Designing a minibinder for a Polaromonas DUF3297 protein

How can a small protein cover a surface where greasy side chains lie among charged ones, without leaving a buried polar group unpaired? That is the problem posed by this site on a DUF3297 family protein from unclassified Polaromonas, whose strands and loops mix leucine and isoleucine with lysine, arginine and aspartate.

Target sequence: MNEATPTPTPTPFPPLPDRLSIDPRSPHHIAAVFEHDVGIRLNDKERLDVGEYCISEGWVKVPAGKTLDRKGNPLMIKLKGKVEAFYR

Starting binder, 93 residues: ELHIEFENEDGDELDFSEFITEIFDSFMERNEDRLSRRTRRIIFRLFRHFYRILYLIYRLAQEYNDLDLVDEFIELTDIFLDILDEFVELVNQ

Predicted complex (target, then binder):
């Protein structure tokens, strides 16, 4: 067996998708991504309260604080702009 | 211009008036058995004032593309709900 050139240890970091949700029931949830610390920027400013993003459509969804709709579910704010996702 | 849209969890789009109405109706429903007619009237008047204050901040955040004003809007909304929660607890002592 030839000695392999040292290869950087494969990062356990899957590529960040165009759209991602923290809700495990969402079709846009990817559990492997959430084994890491994900950061989101909107218009070049990091937000820590993002529940879902879409880069190509240019939006994030954040909870409107602790507000609830009539069914007791969180109300959301959709903010449009330039979205970037990254691992910390 | 920063576009701020509101949604319920089902993804239904809400305008600002519908957003505040959802918050108000949810609050009143959660507390229905704990509110006298007088207390409900006071809370309704407070919500009318909250609506006007929040609308101003919402409009300014959109006009100036200001994410700090979005954060202030969210924080102020939570403060109003905390005040109302404390008021309901007090009147039920």

All structures and outcomes here are computed rather than measured, so real binding may differ. Each trial makes swaps in the template, the best design so far, and they are carried forward only if the result becomes the new template. Residues belong to the binder unless identified as the target's.

1. Q: What does Glu1Gln/His3Thr do at the start of the chain? A: The modelled interface improves, and this becomes the template. Gln1 grazes target Lys80 and Gly81, whereas glutamate has no lasting partner. Thr3, like histidine, rests against target Lys80 and pairs with its backbone. Threonine's preference for strands may help, but neither swap is tested alone.

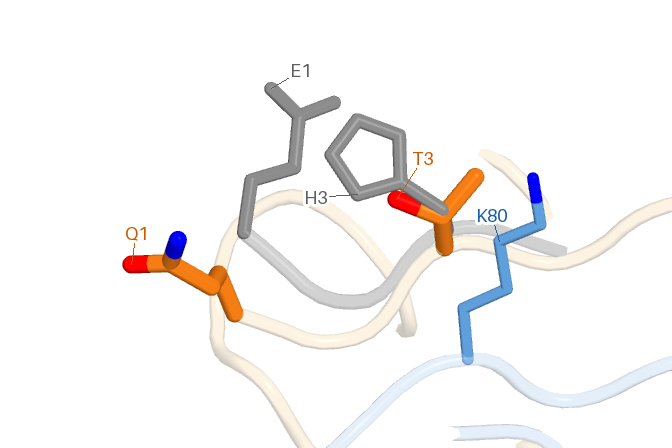
Glu1Gln/His3Thr near target Lys80, with old side chains in gray, new ones in orange and target residues in blue. Throughout, dashed lines are the polar contacts of just the one model drawn; only those that persist from model to model count as bonds in the text.

2. Q: How does Asp78Asn/Val91Ile fare in the third helix? A: Predicted binding is essentially unchanged. Asn78 keeps aspartate's hydrogen bond to the backbone of target Lys66, suggesting that this contact needs no charge. Position 91 has no lasting target contact with either side chain.

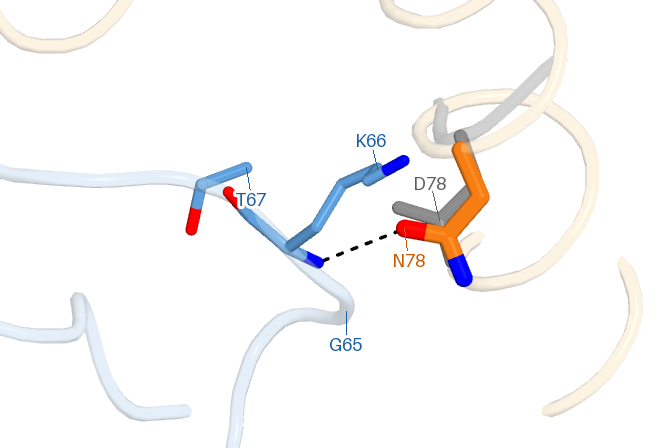
Asp78Asn beside target Gly65, Lys66 and Thr67.

3. Q: What follows from Phe6Val/Leu67Arg, in the first strand and third helix? A: A large predicted loss. Phe6 lies against target Ile77, which the smaller valine hardly reaches. Arg67 gives up leucine's contact with target Leu42 and brings a positive charge close to target Lys45. Poorer packing and repulsion could both contribute.

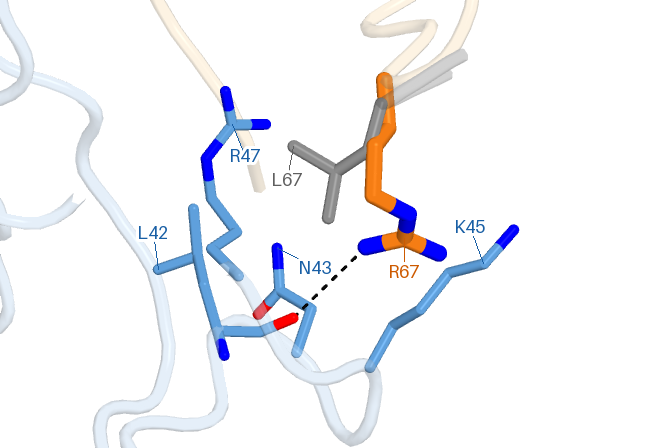
Leu67Arg among target Leu42, Asn43, Lys45 and Arg47.

4. Q: What is the effect of Gln1Arg/Glu5Asp? A: The pair is predicted to be neutral. Arg1, like glutamine, only skims the target. In the first strand, Asp5 preserves the backbone bond to target Lys78 and the salt bridge to target Lys80, so the shorter acid seems adequate despite less packing.

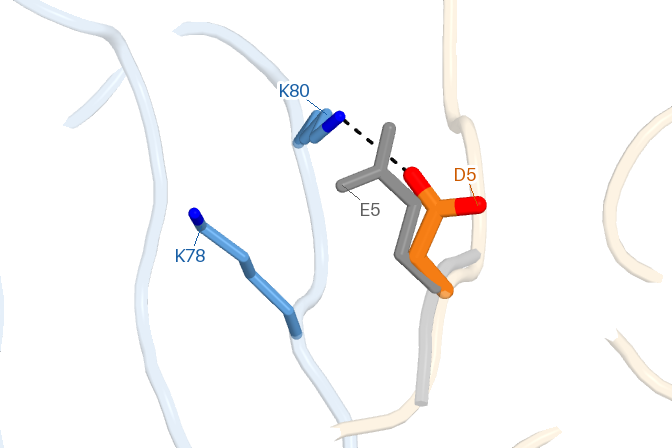
Glu5Asp with target Lys78 and Lys80.

5. Q: How does the model treat Phe6Asp/Phe19Tyr, in the first strand and first helix? A: It is strongly disfavored, and the binder cannot be placed reliably. In the template, Phe6 covers target Ile77, while Phe19 meets target Ala64 and Leu75. Adding a charge and a hydroxyl to these nonpolar patches is plausibly costly, but there are no trustworthy new contacts to inspect.

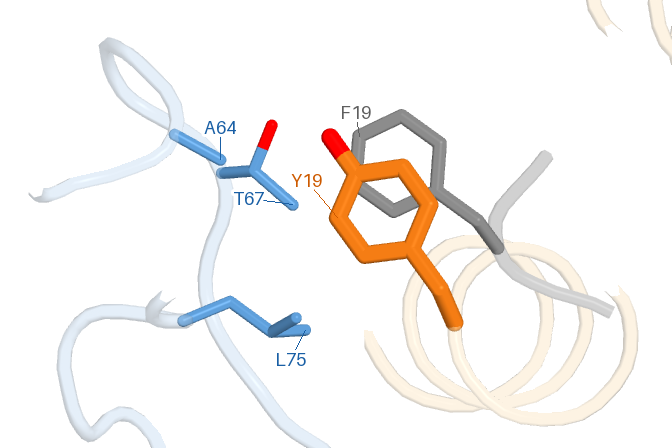
Phe19Tyr near target Ala64, Thr67 and Leu75.

6. Q: What happens with two aromatic swaps, Thr3Tyr/Glu22Trp? A: The modelled interface deteriorates sharply. Tyr3 retains threonine's contacts. In the first helix, Trp22 still lies against target Asp69 and Leu75 but loses glutamate's salt bridge and hydrogen bond to target Arg70. That makes position 22 the likelier cause.

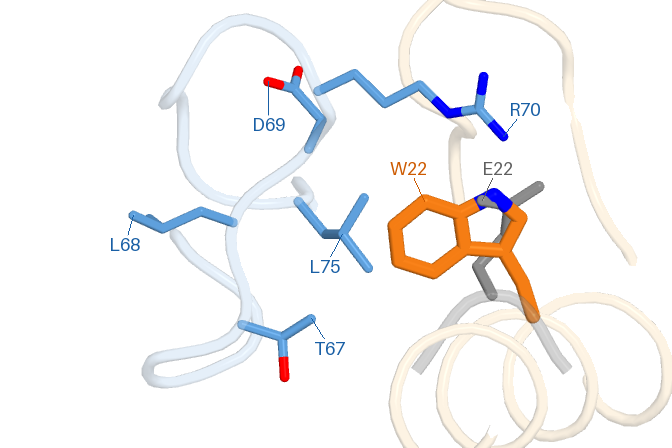
Glu22Trp with target Asp69, Arg70 and Leu75.

7. Q: Where does Asp68Tyr/Asp82Glu, in the third helix, leave the design? A: About level with the template in the calculation. Salt bridges from Asp68 to target Lys45 and from Asp82 to target Lys66 give way to glancing contacts. These pairs may be worth little because water competes for the charges.

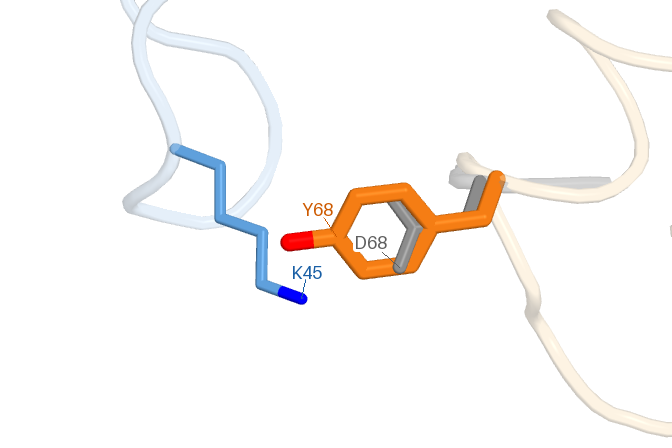
Asp68Tyr beside target Lys45.

8. Q: What comes of Glu9Leu/Glu22Tyr? A: Predicted binding is greatly reduced. In the loop after the first strand, Leu9 still touches target Asn73 but loses the hydrogen bond to it. Tyr22 keeps the bond to the backbone of target Arg70, though not the salt bridge. Both aromatic replacements at 22 thus accompany losses, perhaps through bulk or missing charge.

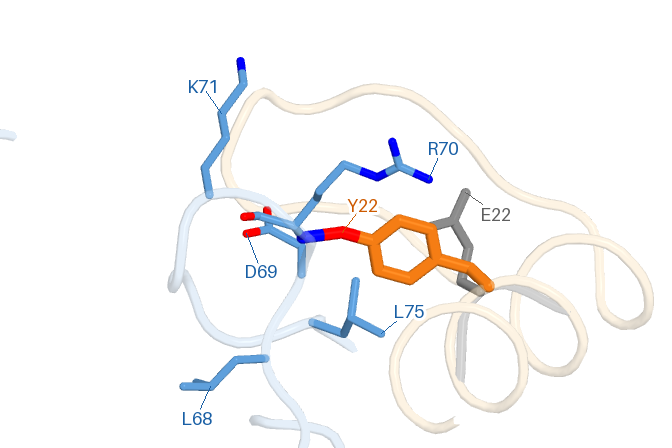
Glu22Tyr with target Asp69, Arg70 and Leu75.

9. Q: How does the first strand take Ile4Thr/Glu7Leu? A: The pair is predicted to be deleterious. Thr4 keeps isoleucine's contact with target Leu79 and also reaches target Ile77, but puts a polar group among greasy ones. Leu7 trades salt bridges with target Lys61 and Lys78 for packing, while keeping its backbone bond to target Met76. This trial alone cannot separate the two effects.

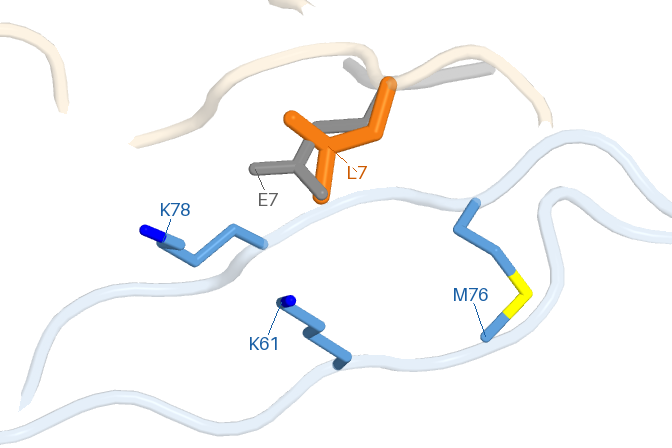
Glu7Leu facing target Lys61, Met76 and Lys78.

10. Q: What does Glu9Ala/Leu67Gln bring? A: A predicted gain, making this the template. Ala9 loses the hydrogen bond to target Asn73, but its backbone now bonds to target Asp69. Gln67 retains leucine's packing and adds hydrogen bonds to target Arg47 and the backbone of target Leu42. A neutral amide appears to suit this partly basic patch, although either swap could supply the gain.

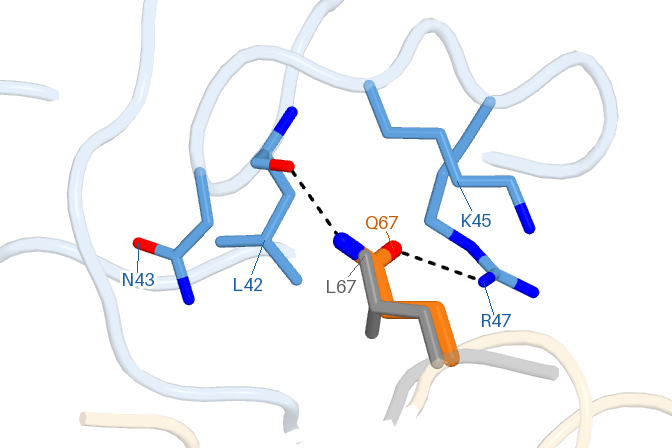
Leu67Gln among target Leu42, Asn43, Lys45 and Arg47.

11. Q: How does Glu22Ile/Gln67Trp compare? A: It is disfavored by the calculation. Ile22 keeps contact with target Leu75 but cannot make glutamate's hydrogen bond to the backbone of target Arg70. Trp67 leans on target Leu42 and Leu79 without glutamine's hydrogen bonds. Nonpolar contact apparently fails to replace the polar links.

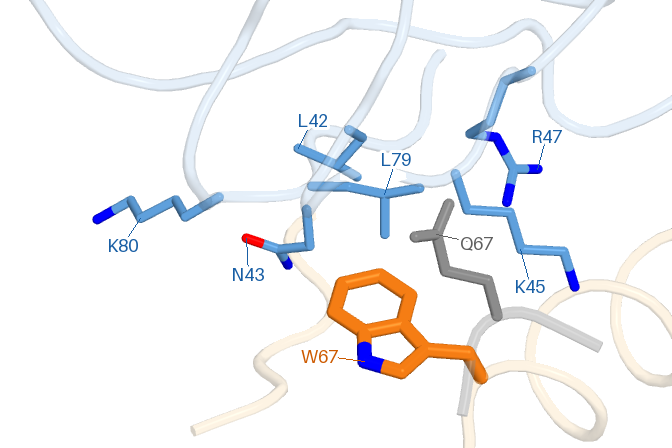
Gln67Trp near target Leu42, Lys45, Arg47 and Leu79.

12. Q: What about Glu7Leu/Leu54Gln? A: Predicted binding holds about steady. Leu7 again exchanges its salt bridges for packing along target Lys61 and Lys78, and position 54, in the second helix, stays out of the interface. This points toward Ile4Thr as the liability in trial 9, although the template has since changed.

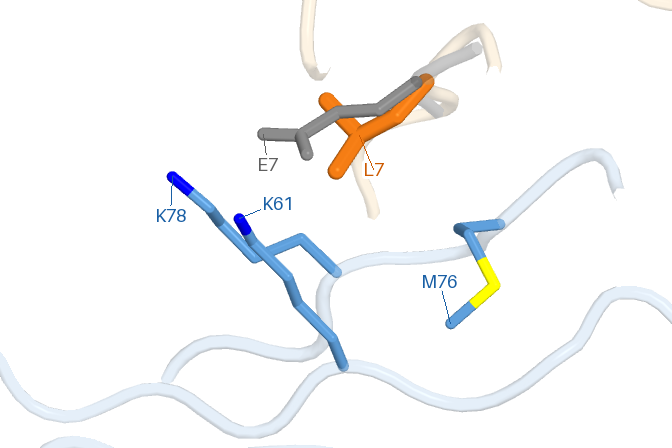
Glu7Leu with target Lys61, Met76 and Lys78.

13. Q: What does Phe6Ala/Asn8Val do in the first strand? A: The modelled interface deteriorates greatly. Val8 touches target Asp69 as asparagine does, whereas Ala6 only brushes target Met76 and Ile77. As with valine at position 6, losing the ring's cover over target Ile77 is the likely cost.

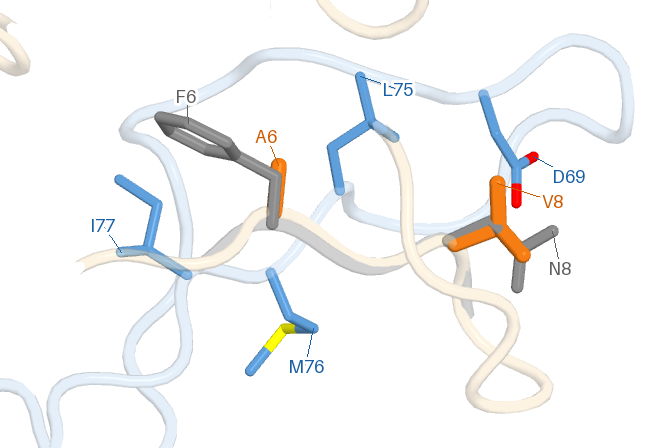
Phe6Ala/Asn8Val near target Asp69, Leu75, Met76 and Ile77.

14. Q: How does the third helix take Asp71Asn/Ile74Met? A: The swaps are predicted to be neutral. Asn71 replaces a salt bridge to target Arg47 with a hydrogen bond and removes a like charge near target Asp49, changes that may cancel. Met74 keeps contact with target Ile77 and also reaches target Ala64, without evident benefit.

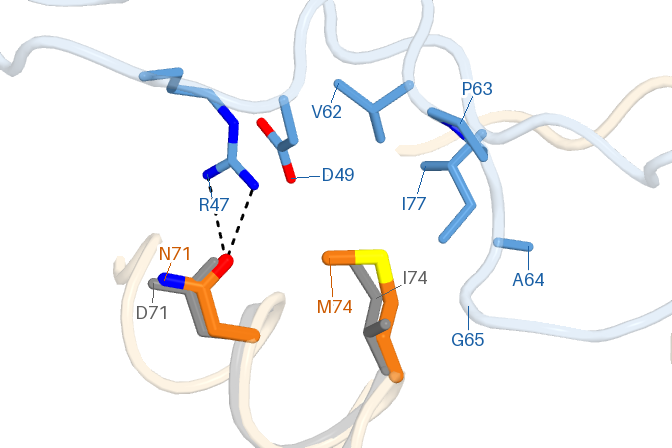
Asp71Asn/Ile74Met with target Arg47, Asp49, Ala64 and Ile77.

15. Q: What results from Leu2Glu/Asn8Ile? A: A large predicted loss. Position 2, just before the first strand, leaves target Leu79 and grazes target Asn73. Position 8 moves from target Asp69 to target Ile77 and Leu79, pairing with the backbone of target Lys78. The strand appears to have docked differently, perhaps because one hydrophobic anchor is removed and another introduced.

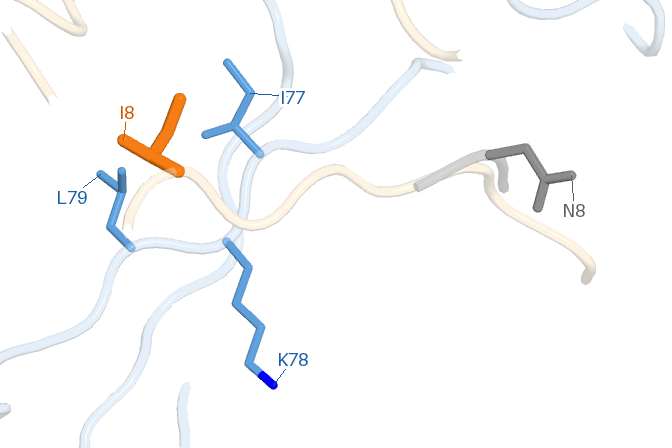
Asn8Ile near target Ile77, Lys78 and Leu79, with the old binder overlaid on the new pose.

16. Q: How does Ile4Ala/Leu14Ile fare across the first and second strands? A: Predicted binding is reduced. Ile4 sits against target Leu79, which alanine scarcely reaches, while position 14 remains at the fringe of target Leu75. Together with trial 9, this suggests that position 4 needs a sizeable nonpolar side chain.

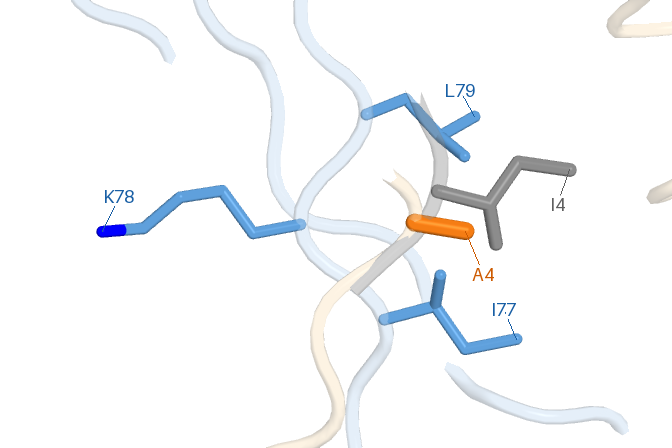
Ile4Ala beside target Ile77, Lys78 and Leu79.

17. Q: What is the effect of Glu7Leu/Ser26Gly? A: The calculation shows no clear preference. Leu7 once more substitutes packing for salt bridges. In the first helix, Gly26 loses serine's hydrogen bonds to the backbone of target Leu68 and Asp69. The contacts do not explain why this costs so little.

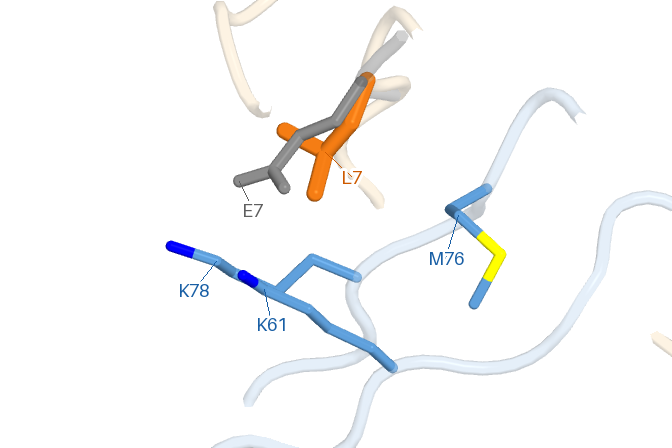
Glu7Leu alongside target Lys61, Met76 and Lys78.

The best design overall is the template from trial 10. It carries Glu1Gln/His3Thr/Glu9Ala/Leu67Gln, has a confidently modelled interface and shows a large predicted gain over the start.

Final sequence: QLTIEFENADGDELDFSEFITEIFDSFMERNEDRLSRRTRRIIFRLFRHFYRILYLIYRLAQEYNDQDLVDEFIELTDIFLDILDEFVELVNQ

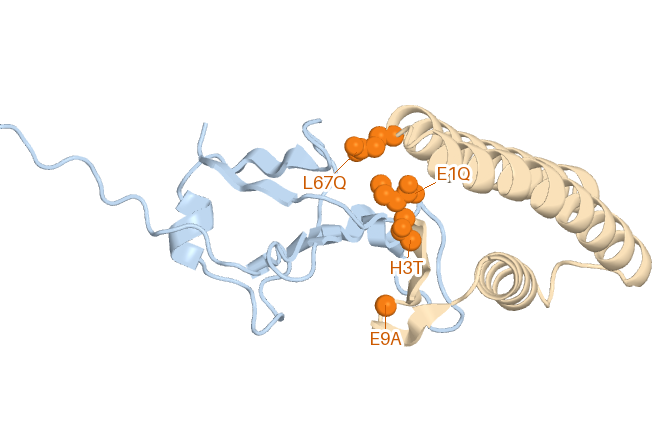
The final complex, with the target in pale blue, the binder in pale orange and side chains that differ from the start as orange spheres.

What does this target want from a binder? The predictions favor a strand whose positions 3, 5 and 7 pair with the backbone of target Lys80, Lys78 and Met76. Between them, they favor substantial hydrophobic side chains: Ile4 on target Leu79 and especially Phe6 on target Ile77. Leu2 and Phe19 extend this nonpolar cover. Around it, the favored design places glutamate at 22 to hydrogen-bond with target Arg70 and glutamine at 67 to bond with target Leu42 and Arg47, along with Gln1, Thr3 and a small Ala9.

Because the swaps come in pairs, these individual roles are inferences. The calculation disfavors designs with smaller or polar residues at 4 or 6, aromatic or nonpolar residues at 22, arginine or tryptophan at 67, or an acid at 2 combined with isoleucine at 8. It tolerates losing the salt bridges at 7, 68, 71 and 82, so preserving the hydrophobic center and selected hydrogen bonds appears to matter more than matching every positive charge on the target.